The target is 2-amino-4-hydroxy-6-hydroxymethyldihydropteridine pyrophosphokinase from Bacteroidota.

Target sequence: MHLAYLLIGSNLGDKATYLKNASSYIQQQCGQIVKQSSFYETEPWGFTEQPSFLNQALCIKTDLAPTQLMHALLQIESLMGRTRTIKMGPRIIDLDILQIDQQIINTPLLQLPHPAMHLRRFALIPMVEIAPTLVHPTLNKTMTQLLTACSDETNVQKKIV

Starting minibinder: MSEEEERELARGNLESFFVPEIAPKMSRRDREEVERLIEEGRFIEAAEAYMAGLKRYEERLRR

In silico complex, binder last:
């Protein structure tokens, strides 16, 4: 039994419905959702006209091993119609593992904690909502401390649905 | 775990790691090798090359 922290996101179509559907698949196939953040919208910064992202952090209780959990999340993305033909394009759904308990994994197949989590306000803000005191095991900082130190300037706003 | 499942995991891992926030820490030569392997669909090898490139970056920080 593990606590896994996930970041789910969408920047195409009915984003809130995609996130709600993804949460339902996660509860059916991966584990019990024990915490959910608000939805957060990230406005594009700079030259892009891409749609905004909608993100949500989840905490689940799971019996899946880390690679089994990641594989299950990739299967949910595929089920929901995500294609991987465009490296940087808009995505119906993104399902990422941010952290599983205090596990550190560095292999070609999986890296935990997520290597960019501490660099991204759209990941840290929802994580501070659900787990402000969770410690990042390699940086030895809480989610709150990581957010305070984060130099990412993207605009991230709580979205009331 | 099948060979296809491992390729899918490696591709997903690269999408988490080979990003604008991290990739510029690597030398241009190392980044280009990772990109070449990705274009060829060799995702496990690309992930290995990426990890090696970051290790070389970390070693350069030690004088």
């Amino acid at each position: 039994m593990h606590l896994a922290y996930l970041l789910i996101g969408s920047n195409l179509g009915d984003k809130a419905t995609y996130l709600k559907n993804a949460s339902s698949y996660i509860q059916q196939q991966c584990g019990q959702i024990v915490k959910q953040s608000s939805f957060y919208e990230t406005e594009p910064w700079g030259f892009t006209e891409q749609p905004s992202f909608l993100n949500q952090a989840l905490c689940i209780k799971t019996d899946l091993a880390p690679t089994q959990l990641m594989h299950a999340l990739l299967q949910i993305e595929s089920l929901m119609g995500r294609t991987r033909t465009i490296k940087m394009g808009p995505r119906i759904i993104d399902l990422d593992i941010l952290q599983i308990d205090q596990q550190i994994i560095n292999t070609p197949l999986l890296q935990l904690p997520h290597p960019a989590m501490h660099l991204r306000r759209f990941a840290l803000i929802p994580m501070v909502e659900i787990a402000p005191t969770l410690v990042h095991p390699t940086l030895n900082k809480t989610m709150t401390q990581l957010l305070t130190a984060c130099s990412d300037e993207t605009n991230v706003q709580k979205k009331i649905v | 775990m099948s060979e296809e499942e491992e390729r899918e995991l490696a591709r997903g891992n690269l999408e988490s790691f080979f990003v604008p926030e991290i990739a510029p820490k690597m030398s241009r030569r190392d980044r280009e090798e990772v990109e070449r392997l990705i274009e060829e669909g060799r995702f496990i090898e690309a992930a290995e090359a990426y990890m090696a490139g970051l290790k070389r970056y970390e070693e350069r920080l030690r004088r």

All structures and binding effects described here are computed predictions, not measurements.

The first mutant, p.Pro20Phe, outperforms the starting design in silico and becomes the incumbent. Pro20, at the end of the binder's first helix, has no lasting contact. Phenylalanine nestles among target Leu7, Asp96, His114, Ala116, Arg120, Phe122 and Ala123, and its backbone hydrogen-bonds to Arg120. The gain may reflect this packing, relief from proline's backbone constraints, or both.

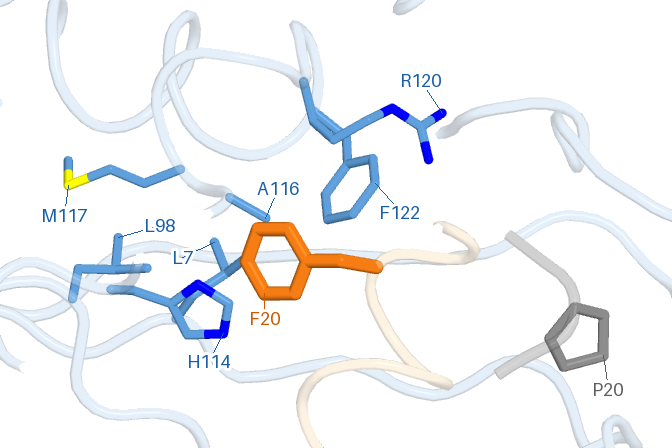
p.Pro20Phe, with the old side chain gray, the new one orange, and target residues including His114, Arg120 and Phe122 blue. Dashes in these pictures mark polar contacts in a single prediction; some don't hold up in repeat predictions, and the text doesn't count them.

Combining p.Phe18Trp, p.Glu21Leu and p.Ile22Trp makes the modelled interaction much weaker than the incumbent's. Binder Trp18 keeps target Met88 but loses Ile86. In the binder's adjoining loop, Leu21 cannot replace glutamate's salt bridge to target Arg120, and Trp22 leaves target Ala116 to graze Trp45. Any of these losses could contribute.

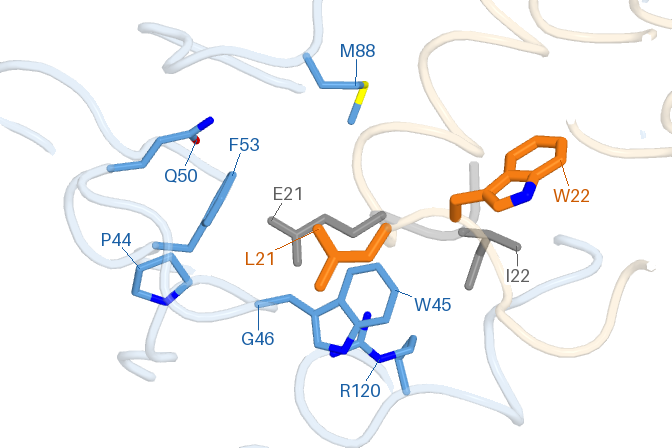
p.Glu21Leu and p.Ile22Trp near target Trp45, Met88 and Arg120.

With p.Gly12Arg, p.Phe18Gly and p.Ala47Val, the modelled interaction gets stronger, and all three pass into the new incumbent. Where glycine only brushes the target, Arg12 in the binder's first helix lies along target Met70 and Leu74, forms salt bridges with Glu77 and Asp96, and hydrogen-bonds to the Leu95 backbone. Binder Gly18 gives up packing, while Val47 in the third helix stays against target Pro108. This mutant alone cannot apportion the credit.

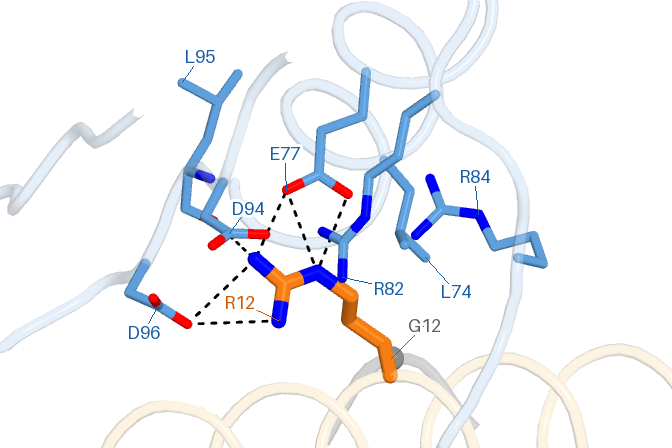
p.Gly12Arg among target Leu74, Glu77, Leu95 and Asp96.

A mutant carrying p.Phe17Trp, p.Gly18Phe and p.Glu33Arg greatly underperforms in silico. Binder Phe17 rests on target Gln111 and Pro115, whereas tryptophan holds neither, perhaps because it is too bulky. Neither Phe18 nor Arg33, in the binder's second helix, finds a stable partner.

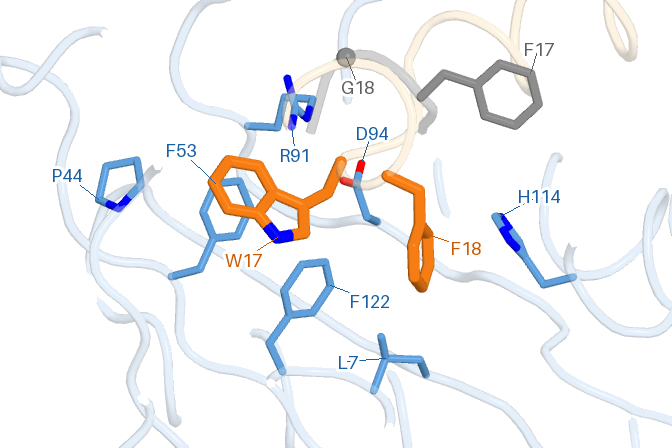
p.Phe17Trp and p.Gly18Phe near target Phe53, His114 and Phe122, with the old binder overlaid on the new pose.

Together, p.Glu5Ser, p.Leu9Ala and p.Phe20Val leave the modelled interaction far weaker. The mutant cannot be placed reliably, so its contacts are unknown. In the incumbent, Glu5 hardly reaches the target, but Leu9 sits against target Met70, His71 and Leu109. Shortening it may remove useful hydrophobic packing, and valine at binder position 20 may suit the helix poorly.

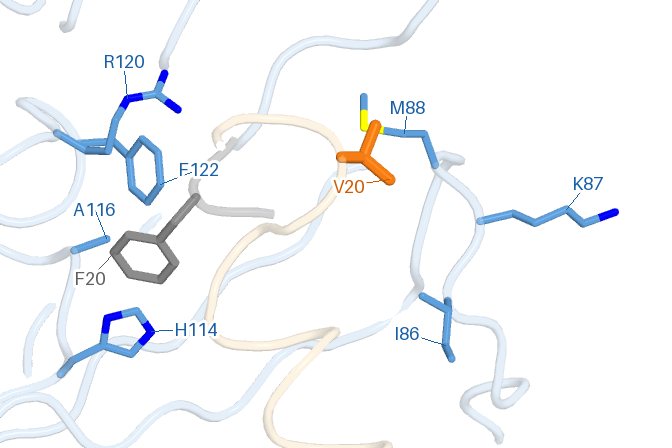
p.Phe20Val overlaid on the incumbent's pose, beside target His114, Arg120 and Phe122.

On its own, p.Glu21Phe underperforms in silico by a wide margin. This binder loop residue trades its salt bridge with target Arg120 for packing against Trp45 and Met88. The new hydrophobic contact apparently cannot make up for the charge pair.

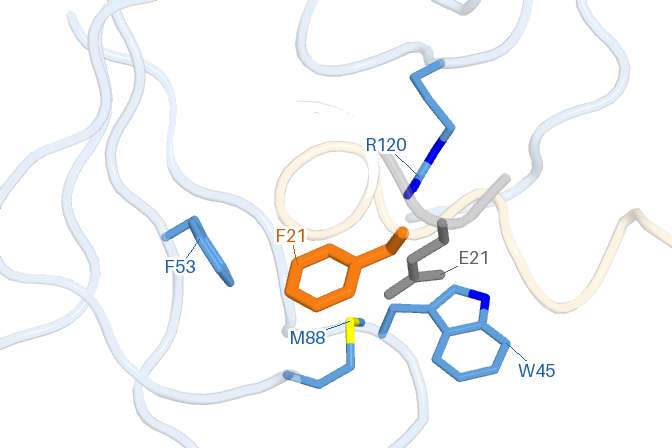
p.Glu21Phe with target Trp45, Met88 and Arg120.

The mutations p.Leu9Ile, p.Asn13Leu and p.Phe20Pro make the modelled interaction much weaker, and no trustworthy pose emerges. The incumbent's Asn13 hydrogen-bonds to the backbone of target Pro108 and Leu109, which a leucine side chain cannot do. Isoleucine's different branching and proline's rigidity could also disturb the binder's first helix.

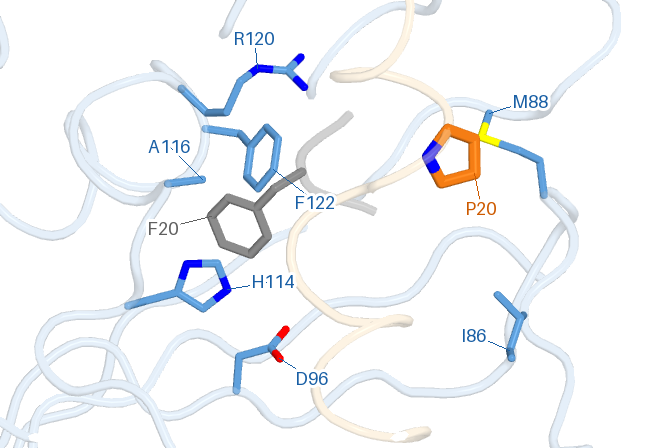
p.Phe20Pro overlaid on the incumbent's pose, near target His114, Ala116 and Arg120.

Reversing a charge with p.Arg12Glu gives a mutant that heavily underperforms in silico. Arginine's salt bridges to target Glu77 and Asp96 disappear, and the binder adopts a different pose in which Glu12 pairs with target Arg84. Repulsion from the two target acids is a plausible cause.

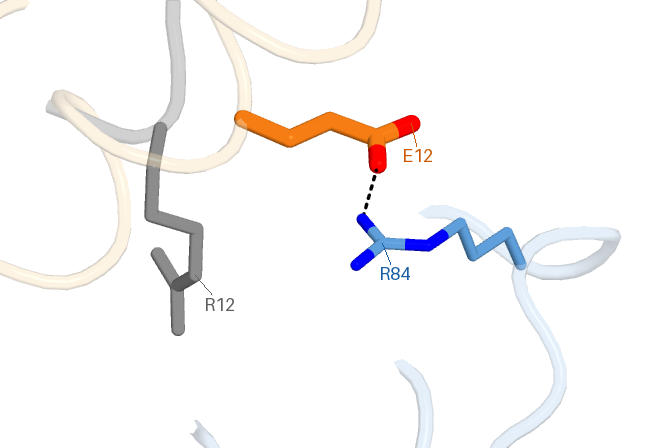
p.Arg12Glu and target Arg84, with the old binder overlaid on the new pose.

When p.Phe20Pro, p.Lys25Leu and p.Val47Ala come together, the modelled interaction gets far weaker. Binder loop position 25 still touches target Leu119, and binder position 47 still touches target Pro108, but proline retains none of the ring's contacts. The first mutant makes proline the leading suspect, although it is not isolated here.

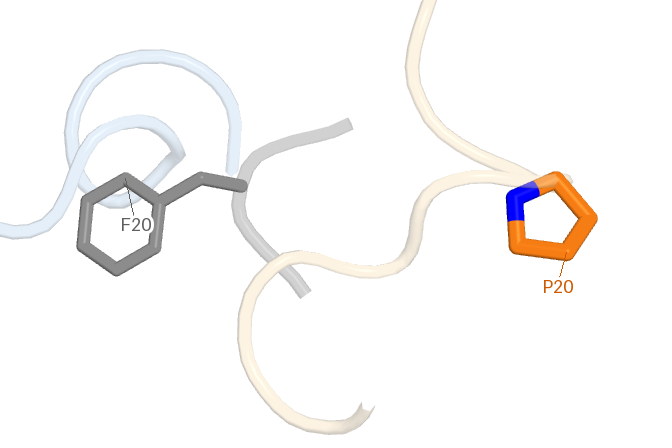
p.Phe20Pro with the old binder overlaid on the new pose and no target residue near enough to draw.

The single mutant p.Arg12Tyr underperforms the incumbent in silico. Tyrosine preserves the packing against target Met70 and Leu74 and the hydrogen bond to the Leu95 backbone. Being neutral, it forfeits the salt bridges to target Glu77 and Asp96, suggesting that charge matters here beyond filling space.

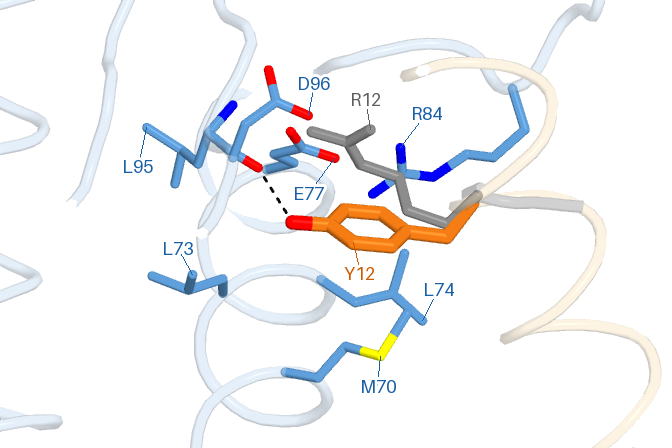
p.Arg12Tyr among target Met70, Leu74, Glu77 and Leu95.

With p.Arg11Pro, p.Asn13Thr and p.Glu58Gln, the modelled interaction is much weaker, and the binder's placement is uncertain. In the incumbent, Arg11 leans on target Ile86, while binder Asn13 and Glu58 hydrogen-bond to the target's backbone and His118, respectively. A proline in mid-helix is probably disruptive, but the other two mutations may also cost hydrogen bonds.

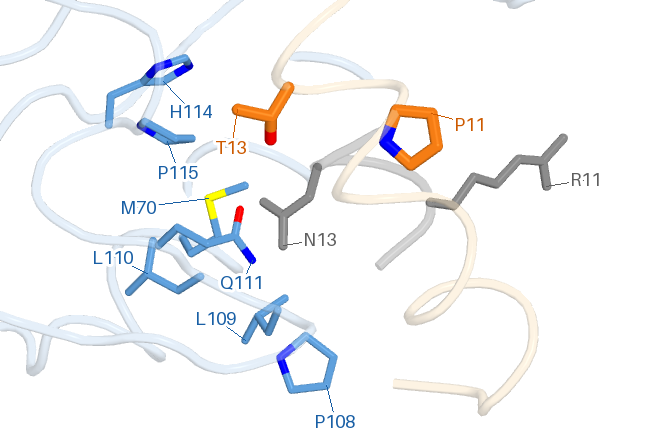
p.Asn13Thr and p.Arg11Pro with target Pro108, Leu109 and Gln111.

Next, p.Met1Gln, p.Phe20His and p.Glu21Arg produce a mutant that underperforms severely in silico. The binder's first residue has little contact to lose. The pose shifts, binder His20 meets target Met88 instead of phenylalanine's partners, and binder Arg21 puts a positive charge beside target Arg120. Turning that attraction into repulsion probably contributes.

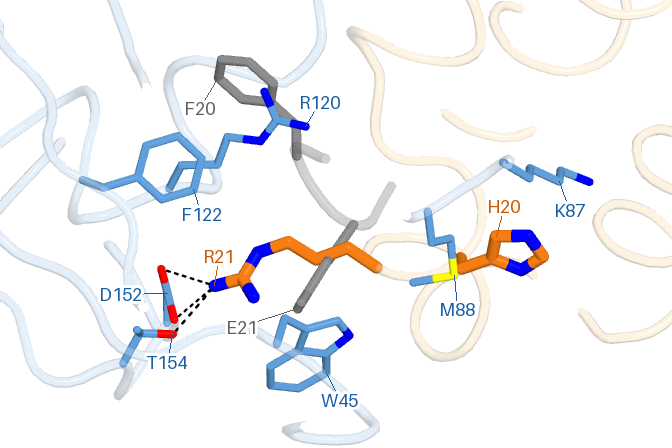
p.Phe20His and p.Glu21Arg near target Trp45, Met88 and Arg120, with the old binder overlaid on the new pose.

After p.Arg12Leu, the modelled interaction gets far weaker. Leucine retains only the packing against target Leu74, with no salt bridges or bond to Leu95. Tyrosine keeps that bond and suffers less, so both reach and polar bonding seem to count.

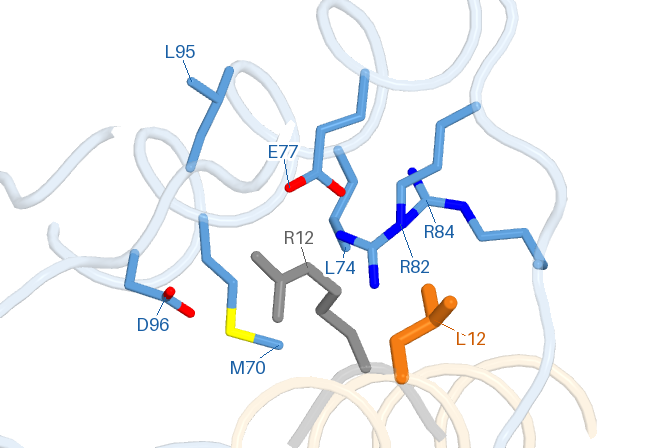
p.Arg12Leu among target Leu74, Glu77, Leu95 and Asp96.

The combination of p.Glu15Ser, p.Lys25Met and p.Met51Tyr greatly underperforms in silico. Glu15, in the binder's first helix, forms salt bridges with target Arg82 and Arg84, whereas serine manages only a hydrogen bond to Arg82. Binder Met25 stays on target Leu119, and binder Tyr51 engages target Asn106 and Pro115. The lost charge pairing is a likely but unproven explanation.

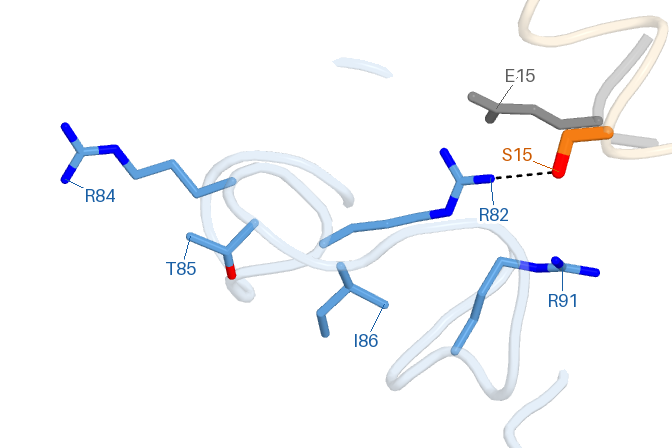
p.Glu15Ser beside target Arg82, Arg84 and Thr85.

With p.Gly18Glu, the modelled interaction is essentially unchanged, and the incumbent stays. Glycine skims target Met88, while glutamate lies against Ile86. That added contact brings no evident benefit.

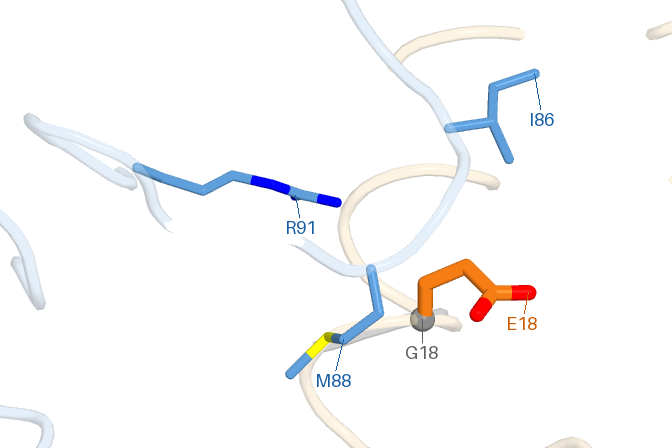
p.Gly18Glu with target Ile86, Met88 and Arg91.

Introducing p.Glu6Asp, p.Phe17Tyr and p.Glu58Arg makes the modelled interaction much weaker. Binder Asp6 keeps target Leu109, and binder Tyr17 adds a hydrogen bond to the target's Gln111 backbone. Binder position 58 switches its hydrogen bond from target His118 to the Pro115 backbone. Contacts elsewhere are both gained and lost, and do not clearly explain so large a drop.

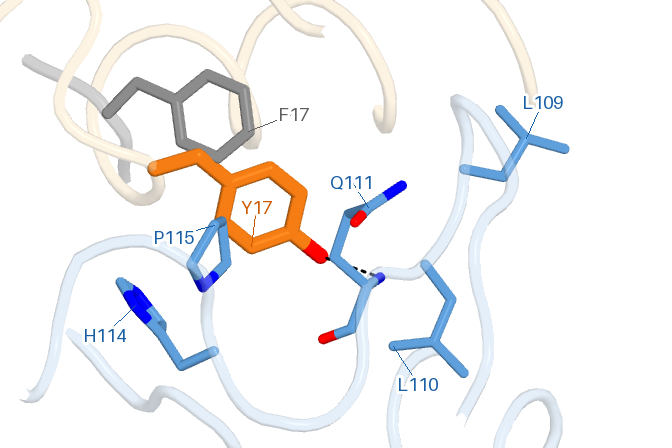
p.Phe17Tyr beside target Gln111, His114 and Pro115.

The p.Phe20Glu mutant performs about as well as the incumbent in silico and is not carried forward. Glutamate keeps none of the ring's contacts, though binder Leu9 gains target Leu74 and binder Ser16 gains a backbone hydrogen bond to target His114. Such adjustments may compensate, or the earlier gain at position 20 may owe more to removing proline than to adding a ring.

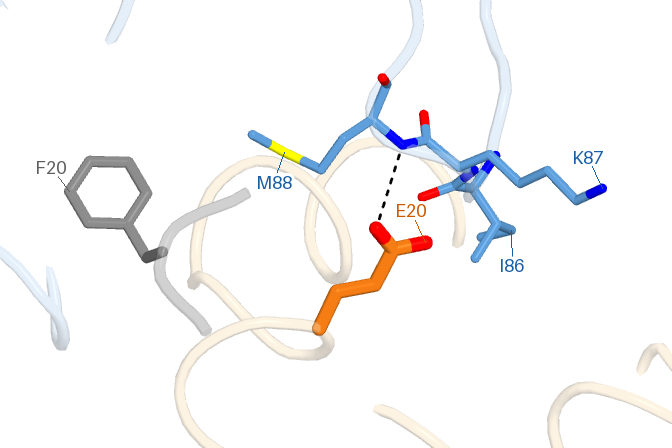
p.Phe20Glu near target Ile86, Lys87 and Met88, with the old binder overlaid on the new pose.

The best design overall carries p.Gly12Arg, p.Phe18Gly, p.Pro20Phe and p.Ala47Val. It far outperforms the starting design in silico, with a confidently predicted interface.

Final sequence: MSEEEERELARRNLESFGVFEIAPKMSRRDREEVERLIEEGRFIEAVEAYMAGLKRYEERLRR

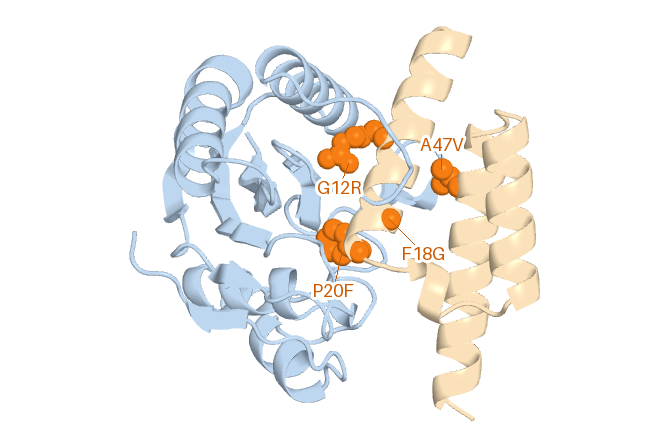
The whole final complex, with the target pale blue, the binder pale orange and the mutated side chains as orange spheres.

The predictions favor a binder whose first helix and following loop complement the target's charges. The clearest evidence supports arginine at binder position 12, reaching target Glu77 and Asp96, and glutamate at binder position 21, pairing with target Arg120. At binder position 20, phenylalanine and glutamate both serve, while position 18 accepts glycine or glutamate.

Less directly, the combined mutants favor keeping binder Glu15 opposite target Arg82 and Arg84, binder Leu9 against target Met70 and Leu109, binder Asn13 bonded to the target backbone, and binder Phe17 on target Pro115. The predictions argue against proline in the first helix, an acid at binder position 12, and trading salt bridges for hydrophobic bulk.